A protein surface that mixes methionines and aromatic rings with histidines and charged groups poses a chemical problem: a binder must cover the nonpolar atoms without leaving polar ones buried and unpaired. Here that surface belonged to a DinB-like domain-containing protein from Acidobacteriota, and the design was a 63-residue minibinder.

Target sequence: MADLHATIVSSLSERYQMLADTIHELAAPLSDDQFWRRPFPFGNSFGHLLLHLAGNLNYYIGAQIAGTGYVRDRDREFTEKDRPSKADVLKRFDDAIALVRQTITQQAADDWAKPYSAAREEDAANRFNVVLRCCTHLHHHVGQMMYLANGVKILQP

Starting binder sequence: NEQAQRLLDMLQAEAAMLQSDLDSGALKSKRAIMYAELKLSGARHNIRMIKRAYFGEDSEDDN

Here is the predicted structure of the unmutated complex.
Amino acid sequence: MADLHATIVSSLSERYQMLADTIHELAAPLSDDQFWRRPFPFGNSFGHLLLHLAGNLNYYIGAQIAGTGYVRDRDREFTEKDRPSKADVLKRFDDAIALVRQTITQQAADDWAKPYSAAREEDAANRFNVVLRCCTHLHHHVGQMMYLANGVKILQP
Amino acid sequence: NEQAQRLLDMLQAEAAMLQSDLDSGALKSKRAIMYAELKLSGARHNIRMIKRAYFGEDSEDDN
């Protein structure tokens, strides 16, 4: 029987990976042009949201827990104009997910309660809270991406 | 704003159906449940964004 700490680590790691797998399934049929299109006037492209997810994870978990030194440019996550390839952006995201899963695995049981504060997460209180919040944030955007992927296909003549 | 209202109606109907599926136990696997939860979150987000864009409601930025 796995202890509680091992259960927490495996459950968080599995959830992050399942959400990442879903993003890959959604992205697979999109061309690079579709990846960067904004099918709704009020929303983002699939690509910008994926840059946003990578930046979020690299900052809140990478820089602030794992000490990677990542410097986030949050505004560029939503305004990027160079349109890197779908494959390149997915690679950046996969690297961020791998970093998150490694960071989760490296936490000792006592690390989860350590105090945490960062920009726009001043009330996260502890490491467990922010790791959970990042997972729910990822979940939220995967839901948006489901509708972006469909919207891109629907709006094509 | 007839097109915006029609899209809002479609999204609200889909959200209601997804909620019903989740509440009823009709979904049999962890993956199917996760997919429905993700779609419900996406539908609710788009409902909020349409209301903000076309009906004057406030929304907040994401982290």

Every structure and binding outcome below was computed rather than measured. All mutations were in the binder, and each candidate was built on the best design so far.

## Candidate 1: G42K

G42K, in the binder's second helix, was predicted to be detrimental to binding relative to the starting design. It replaced glycine with a long, positively charged residue. Neither design could be placed reliably on the target, so no contacts explained the loss.

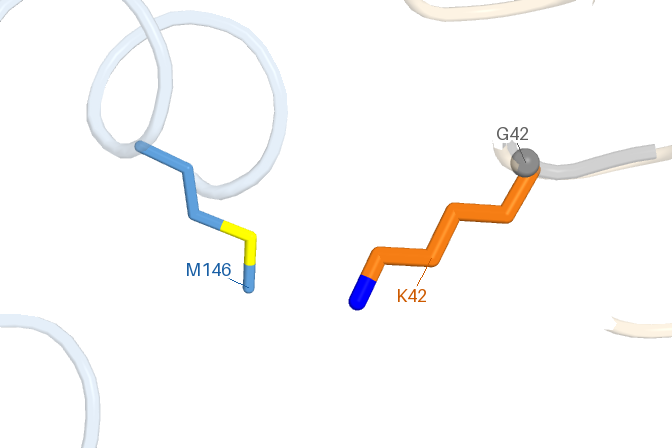
G42K near target Met146, with the old binder overlaid on the new pose (old residue gray, new orange, target blue). Throughout, dashed lines are the polar contacts of just the one model drawn; some don't hold up in repeat predictions, and the text doesn't count them.

## Candidate 2: H45E

With H45E, also in the second helix, predicted affinity diminished versus the start. A negative charge may have been unwelcome here, but the binding position remained uncertain.

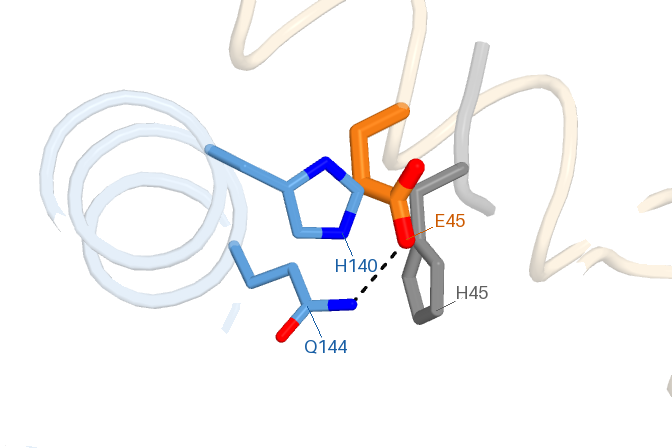
H45E beside target His140 and Gln144.

## Candidate 3: R31M and G42S

R31M with G42S likely made a looser binder than the start. The second helix lost a positive charge and gained a hydroxyl, still without a dependable placement from which to read contacts.

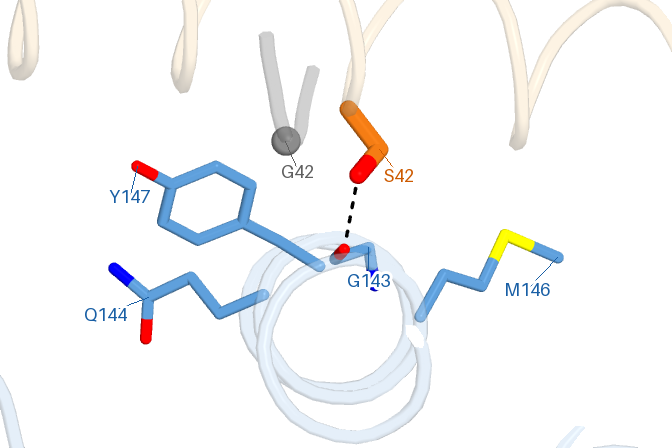
G42S with target Gly143, Gln144, Met146 and Tyr147.

## Candidate 4: L38F, A43I and H45E

Together, L38F, A43I and H45E were computed to be detrimental. They added bulk and negative charge to the second helix without settling how it docked, and the starting design remained the best so far.

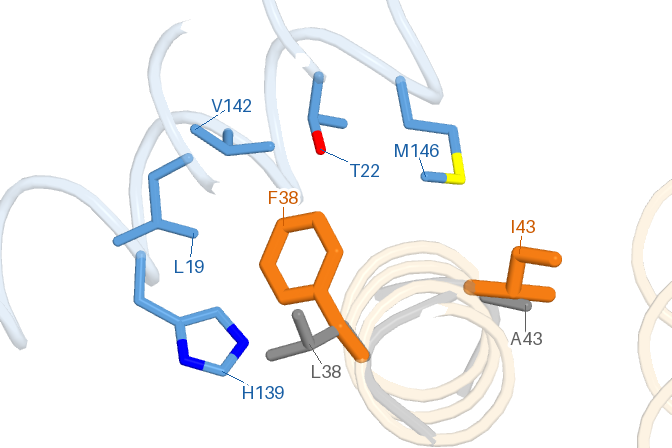
L38F and A43I near target Leu19, Val142 and Met146, with the old binder overlaid on the new pose.

## Candidate 5: L38A

With L38A, predicted affinity improved greatly over the start. A well-defined complex appeared, in which binder Ala38 lay against target Met146 and shared a backbone hydrogen bond with target His139. Such a bond requires close approach, which a methyl group probably allowed and leucine obstructed. L38A was carried forward.

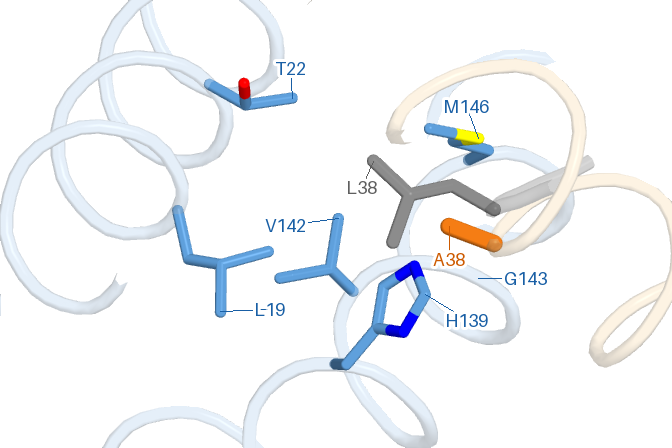
L38A among target Leu19, Thr22, His139, Val142, Gly143 and Met146.

## Candidate 6: A38N and H45F

A38N with H45F likely made a far looser binder than the L38A design. The defined complex was lost. Asparagine may have crowded the space that suited alanine, while phenylalanine could not reproduce the hydrogen bond from binder His45 to target Gln144. Either mutation could have been responsible.

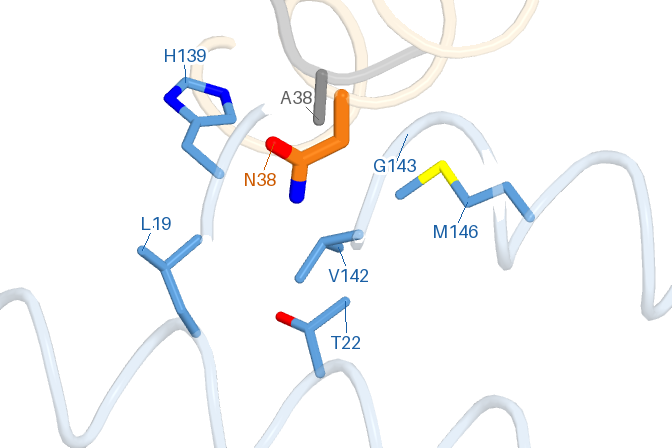
A38N near target His139, Val142 and Met146.

## Candidate 7: L7F, E37L and K39F

L7F, E37L and K39F were predicted to be strongly detrimental, and no reliable placement survived. In the binder, first-helix Leu7 had lacked a steady partner and Glu37 had only grazed target His139, whereas Lys39 had rested against target Met146 and Tyr147. Replacing that flexible lysine with a rigid ring was a plausible cause, though untested alone.

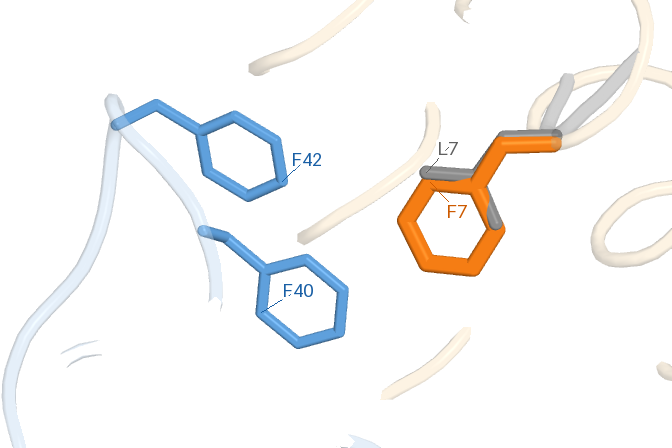
L7F near target Phe40 and Phe42, with the candidate overlaid on the earlier pose.

## Candidate 8: E14M and K30Y

With E14M and K30Y, computed affinity fell sharply, and the docking became uncertain. Binder Glu14, in the first helix, had hydrogen-bonded to target Tyr147, and binder Lys30, in the second, had formed a salt bridge with the target's own Glu14. Both replacements were uncharged, suggesting that at least one of these pairings mattered.

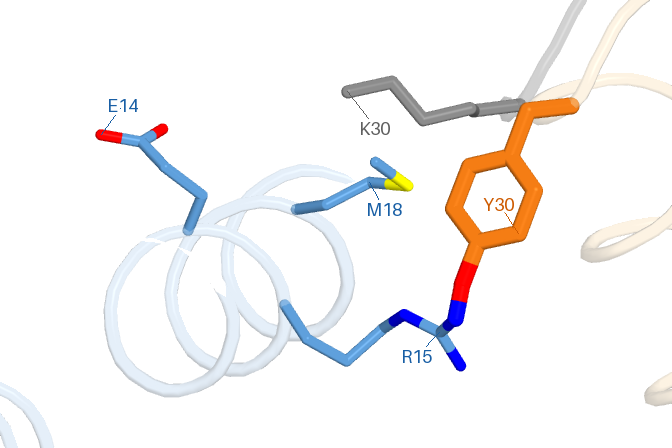
K30Y beside target Glu14, Arg15 and Met18.

## Candidate 9: A53N

A53N likely made the binder neither tighter nor looser than the best design so far. Near the end of the second helix, alanine had just brushed target Phe42, and asparagine lay more fully against it. The added contact brought no clear predicted gain, and the mutation was not kept.

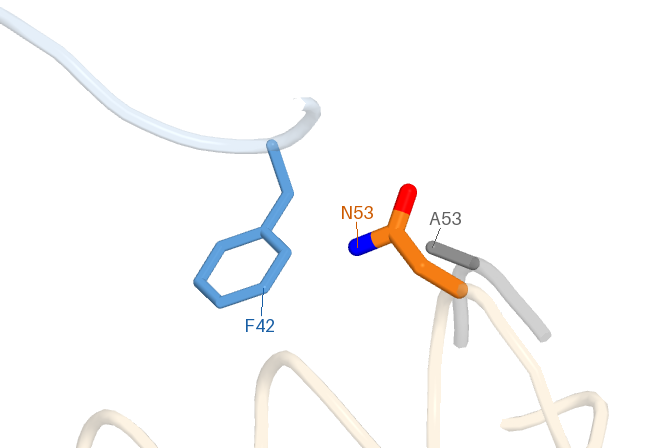
A53N beside target Phe42.

## Candidate 10: E14M and G42S

E14M with G42S was predicted to be highly detrimental, leaving no trustworthy complex. Methionine again removed the binder carboxylate that had paired with target Tyr147. Binder Gly42 had lightly touched target Gly143, Gln144 and Tyr147, so even serine may have been too large there. The two effects could not be separated.

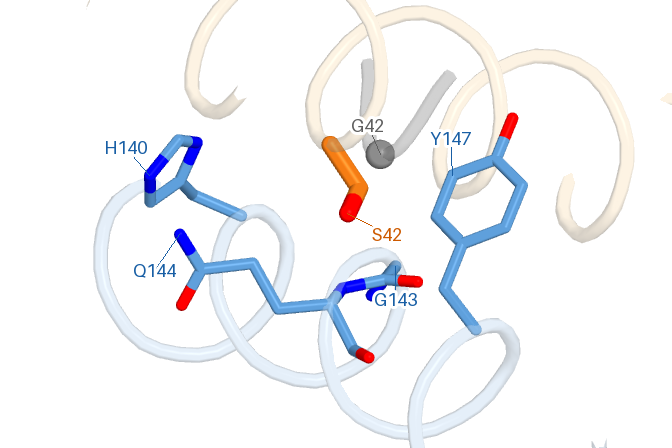
G42S among target His140, Gly143, Gln144 and Tyr147.

## Candidate 11: L7A, H45Y and A53T

With L7A, H45Y and A53T, predicted affinity improved over the L38A design. Binder Ala7 met target Ile154 and Leu155, where leucine had made no steady contact. Binder Tyr45 stayed against target Gln144 but lacked histidine's hydrogen bond to it and its contact with target His140. Binder Thr53 only skimmed target Pro41 and Phe42, and binder Met34 lost a backbone hydrogen bond with target His139.

New nonpolar contact may have outweighed these losses, but no single mutation could be credited. All three were carried forward.

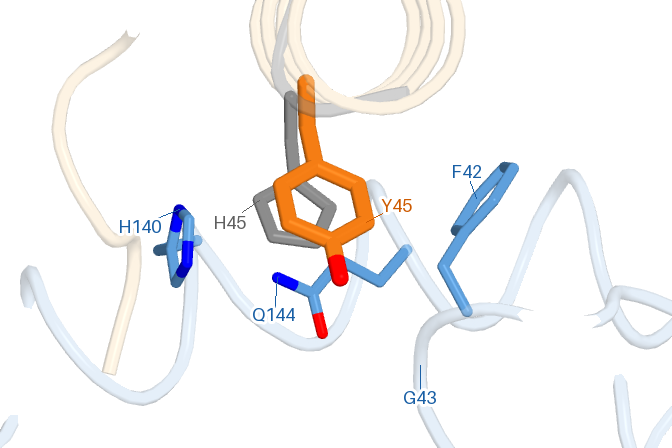
H45Y with target Phe42, Gly43, His140 and Gln144.

## Candidate 12: L11F and Y54A

L11F with Y54A likely made a tighter binder than candidate 11. In the binder's first helix, Leu11 had touched target Tyr147 and Ile154; phenylalanine instead contacted target Phe40 and Tyr147, plausibly a good setting for an aromatic ring. Y54A gave up a contact with target Pro41.

Elsewhere, binder Met34 regained its backbone hydrogen bond, binder Ser41 hydrogen-bonded to target His140, and binder Tyr45 reached target Phe42, although binder Ala38 lost its packing against target His139. The gain may therefore have reflected a broader resettling. Both mutations were kept.

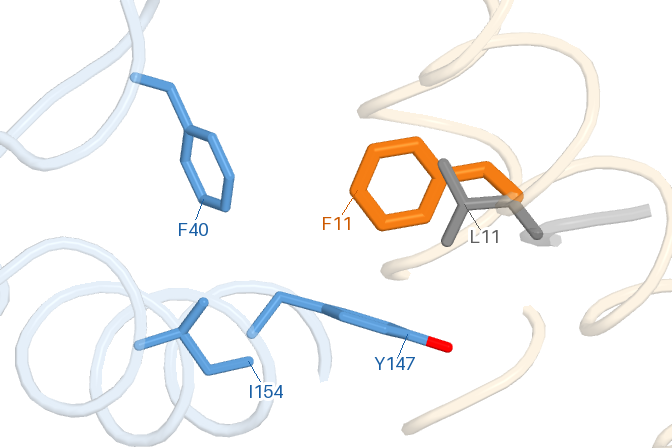
L11F with target Phe40, Tyr147 and Ile154.

## Candidate 13: R31K, S41D and M49D

R31K, S41D and M49D were computed to be severely detrimental relative to candidate 12, and the binding position became unclear. Binder Arg31 had lain against target Met18 and formed a salt bridge with target Glu25; lysine kept the charge but had less reach. The aspartates replaced the binder's partner for target His140 and a nonpolar contact with target Phe42. Burying their charges was probably costly, though no mutation was isolated.

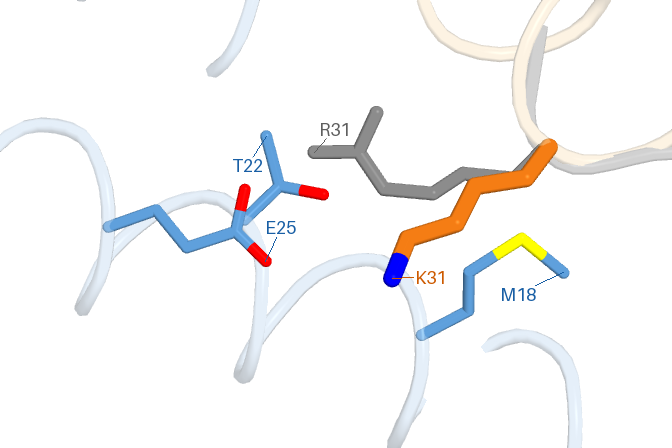
R31K near target Met18, Thr22 and Glu25, with the candidate overlaid on the earlier pose.

## Candidate 14: K30L and K39A

With K30L and K39A, predicted affinity diminished greatly, although the complex remained defined. Binder Leu30 lost the salt bridge to target Glu14. Binder Ala39 made a backbone hydrogen bond with target Tyr147 but lacked lysine's packing against that ring and target Met146.

Binder Met10 gained contact with target Ile154, while binder Ala38 lost its bond to target His139 and binder Tyr45 left target His140. At least one lysine apparently helped seat the helix.

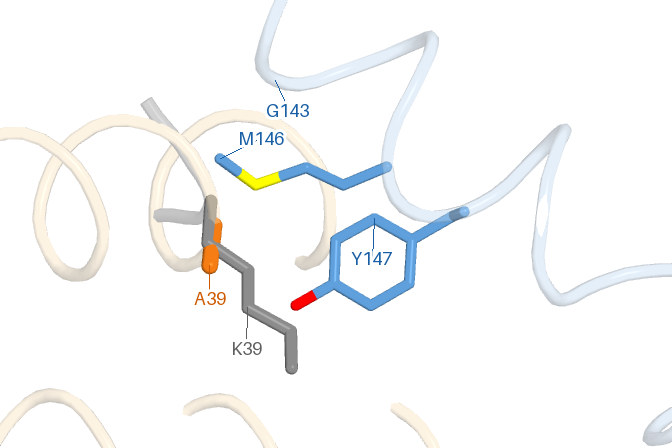
K39A beside target Gly143, Met146 and Tyr147.

## Candidate 15: K30Y and A38L

K30Y with A38L likely made a much looser binder than candidate 12, with no dependable placement. Tyrosine removed the charge paired with target Glu14, and leucine restored bulk where alanine had fitted against target Val142 and Met146. Crowding would agree with candidate 5, although K30Y may also have contributed.

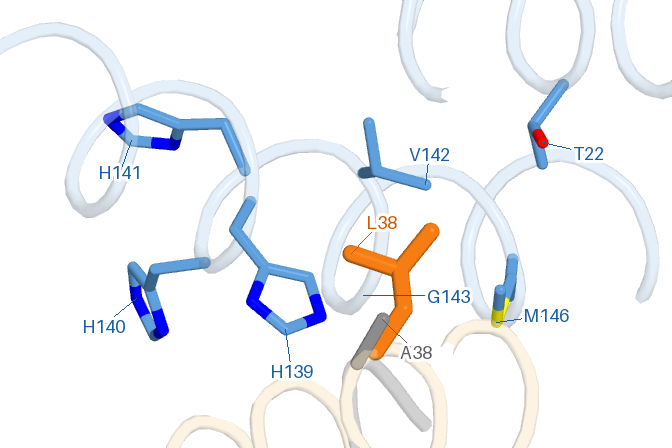
A38L near target His139, Val142 and Met146, with the candidate overlaid on the earlier pose.

## Candidate 16: R31L, N46D and N63M

R31L, N46D and N63M were predicted to be strongly detrimental, and the complex again lost definition. Leucine could not form the salt bridge to target Glu25, and aspartate put a charge where binder Asn46 had rested on target Phe42. Binder Asn63, in the terminal loop, had made only glancing contacts with target His52, Arg74, Arg120 and His137, so its replacement seemed a less likely cause.

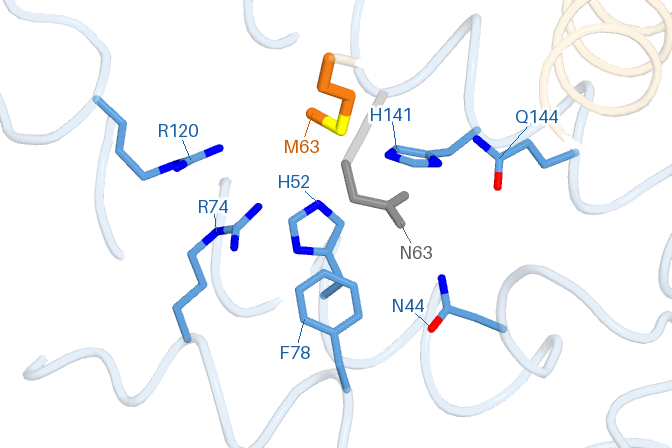
N63M near target His52, Arg74 and Arg120, with the candidate overlaid on the earlier pose.

## The resulting design

Candidate 12 was the best design overall. It carried L7A, L11F, L38A, H45Y, A53T and Y54A, and was predicted to bind far better than the start, through a confidently modelled interface.

Final binder sequence: NEQAQRALDMFQAEAAMLQSDLDSGALKSKRAIMYAEAKLSGARYNIRMIKRTAFGEDSEDDN

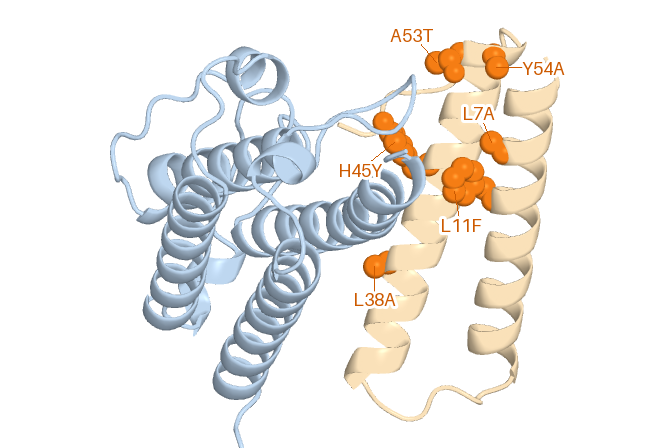
The final complex, with the target pale blue, the binder pale orange and side chains that differ from the start as orange spheres.

The predictions favored a second helix lying close against the target from His139 to Tyr147. The clearest preference was for a small residue, alanine, at binder position 38, with weaker support for glycine at 42. Binder Met34, Tyr35 and the long chain of Lys39 supplied the surrounding packing, and binder Phe11 met target Phe40 and Tyr147. Uncharged side chains at binder positions 45, 46, 49 and 50 covered target Phe42.

The favored polar pairings joined binder Lys30 and Arg31 to target Glu14 and Glu25, and binder Glu14 and Ser41 to target Tyr147 and His140, respectively. Although much of the evidence came from combined mutations, the predictions argued against bulk at binder positions 38 and 42, removal of these polar partners, and acidic side chains facing target Phe42 or His140.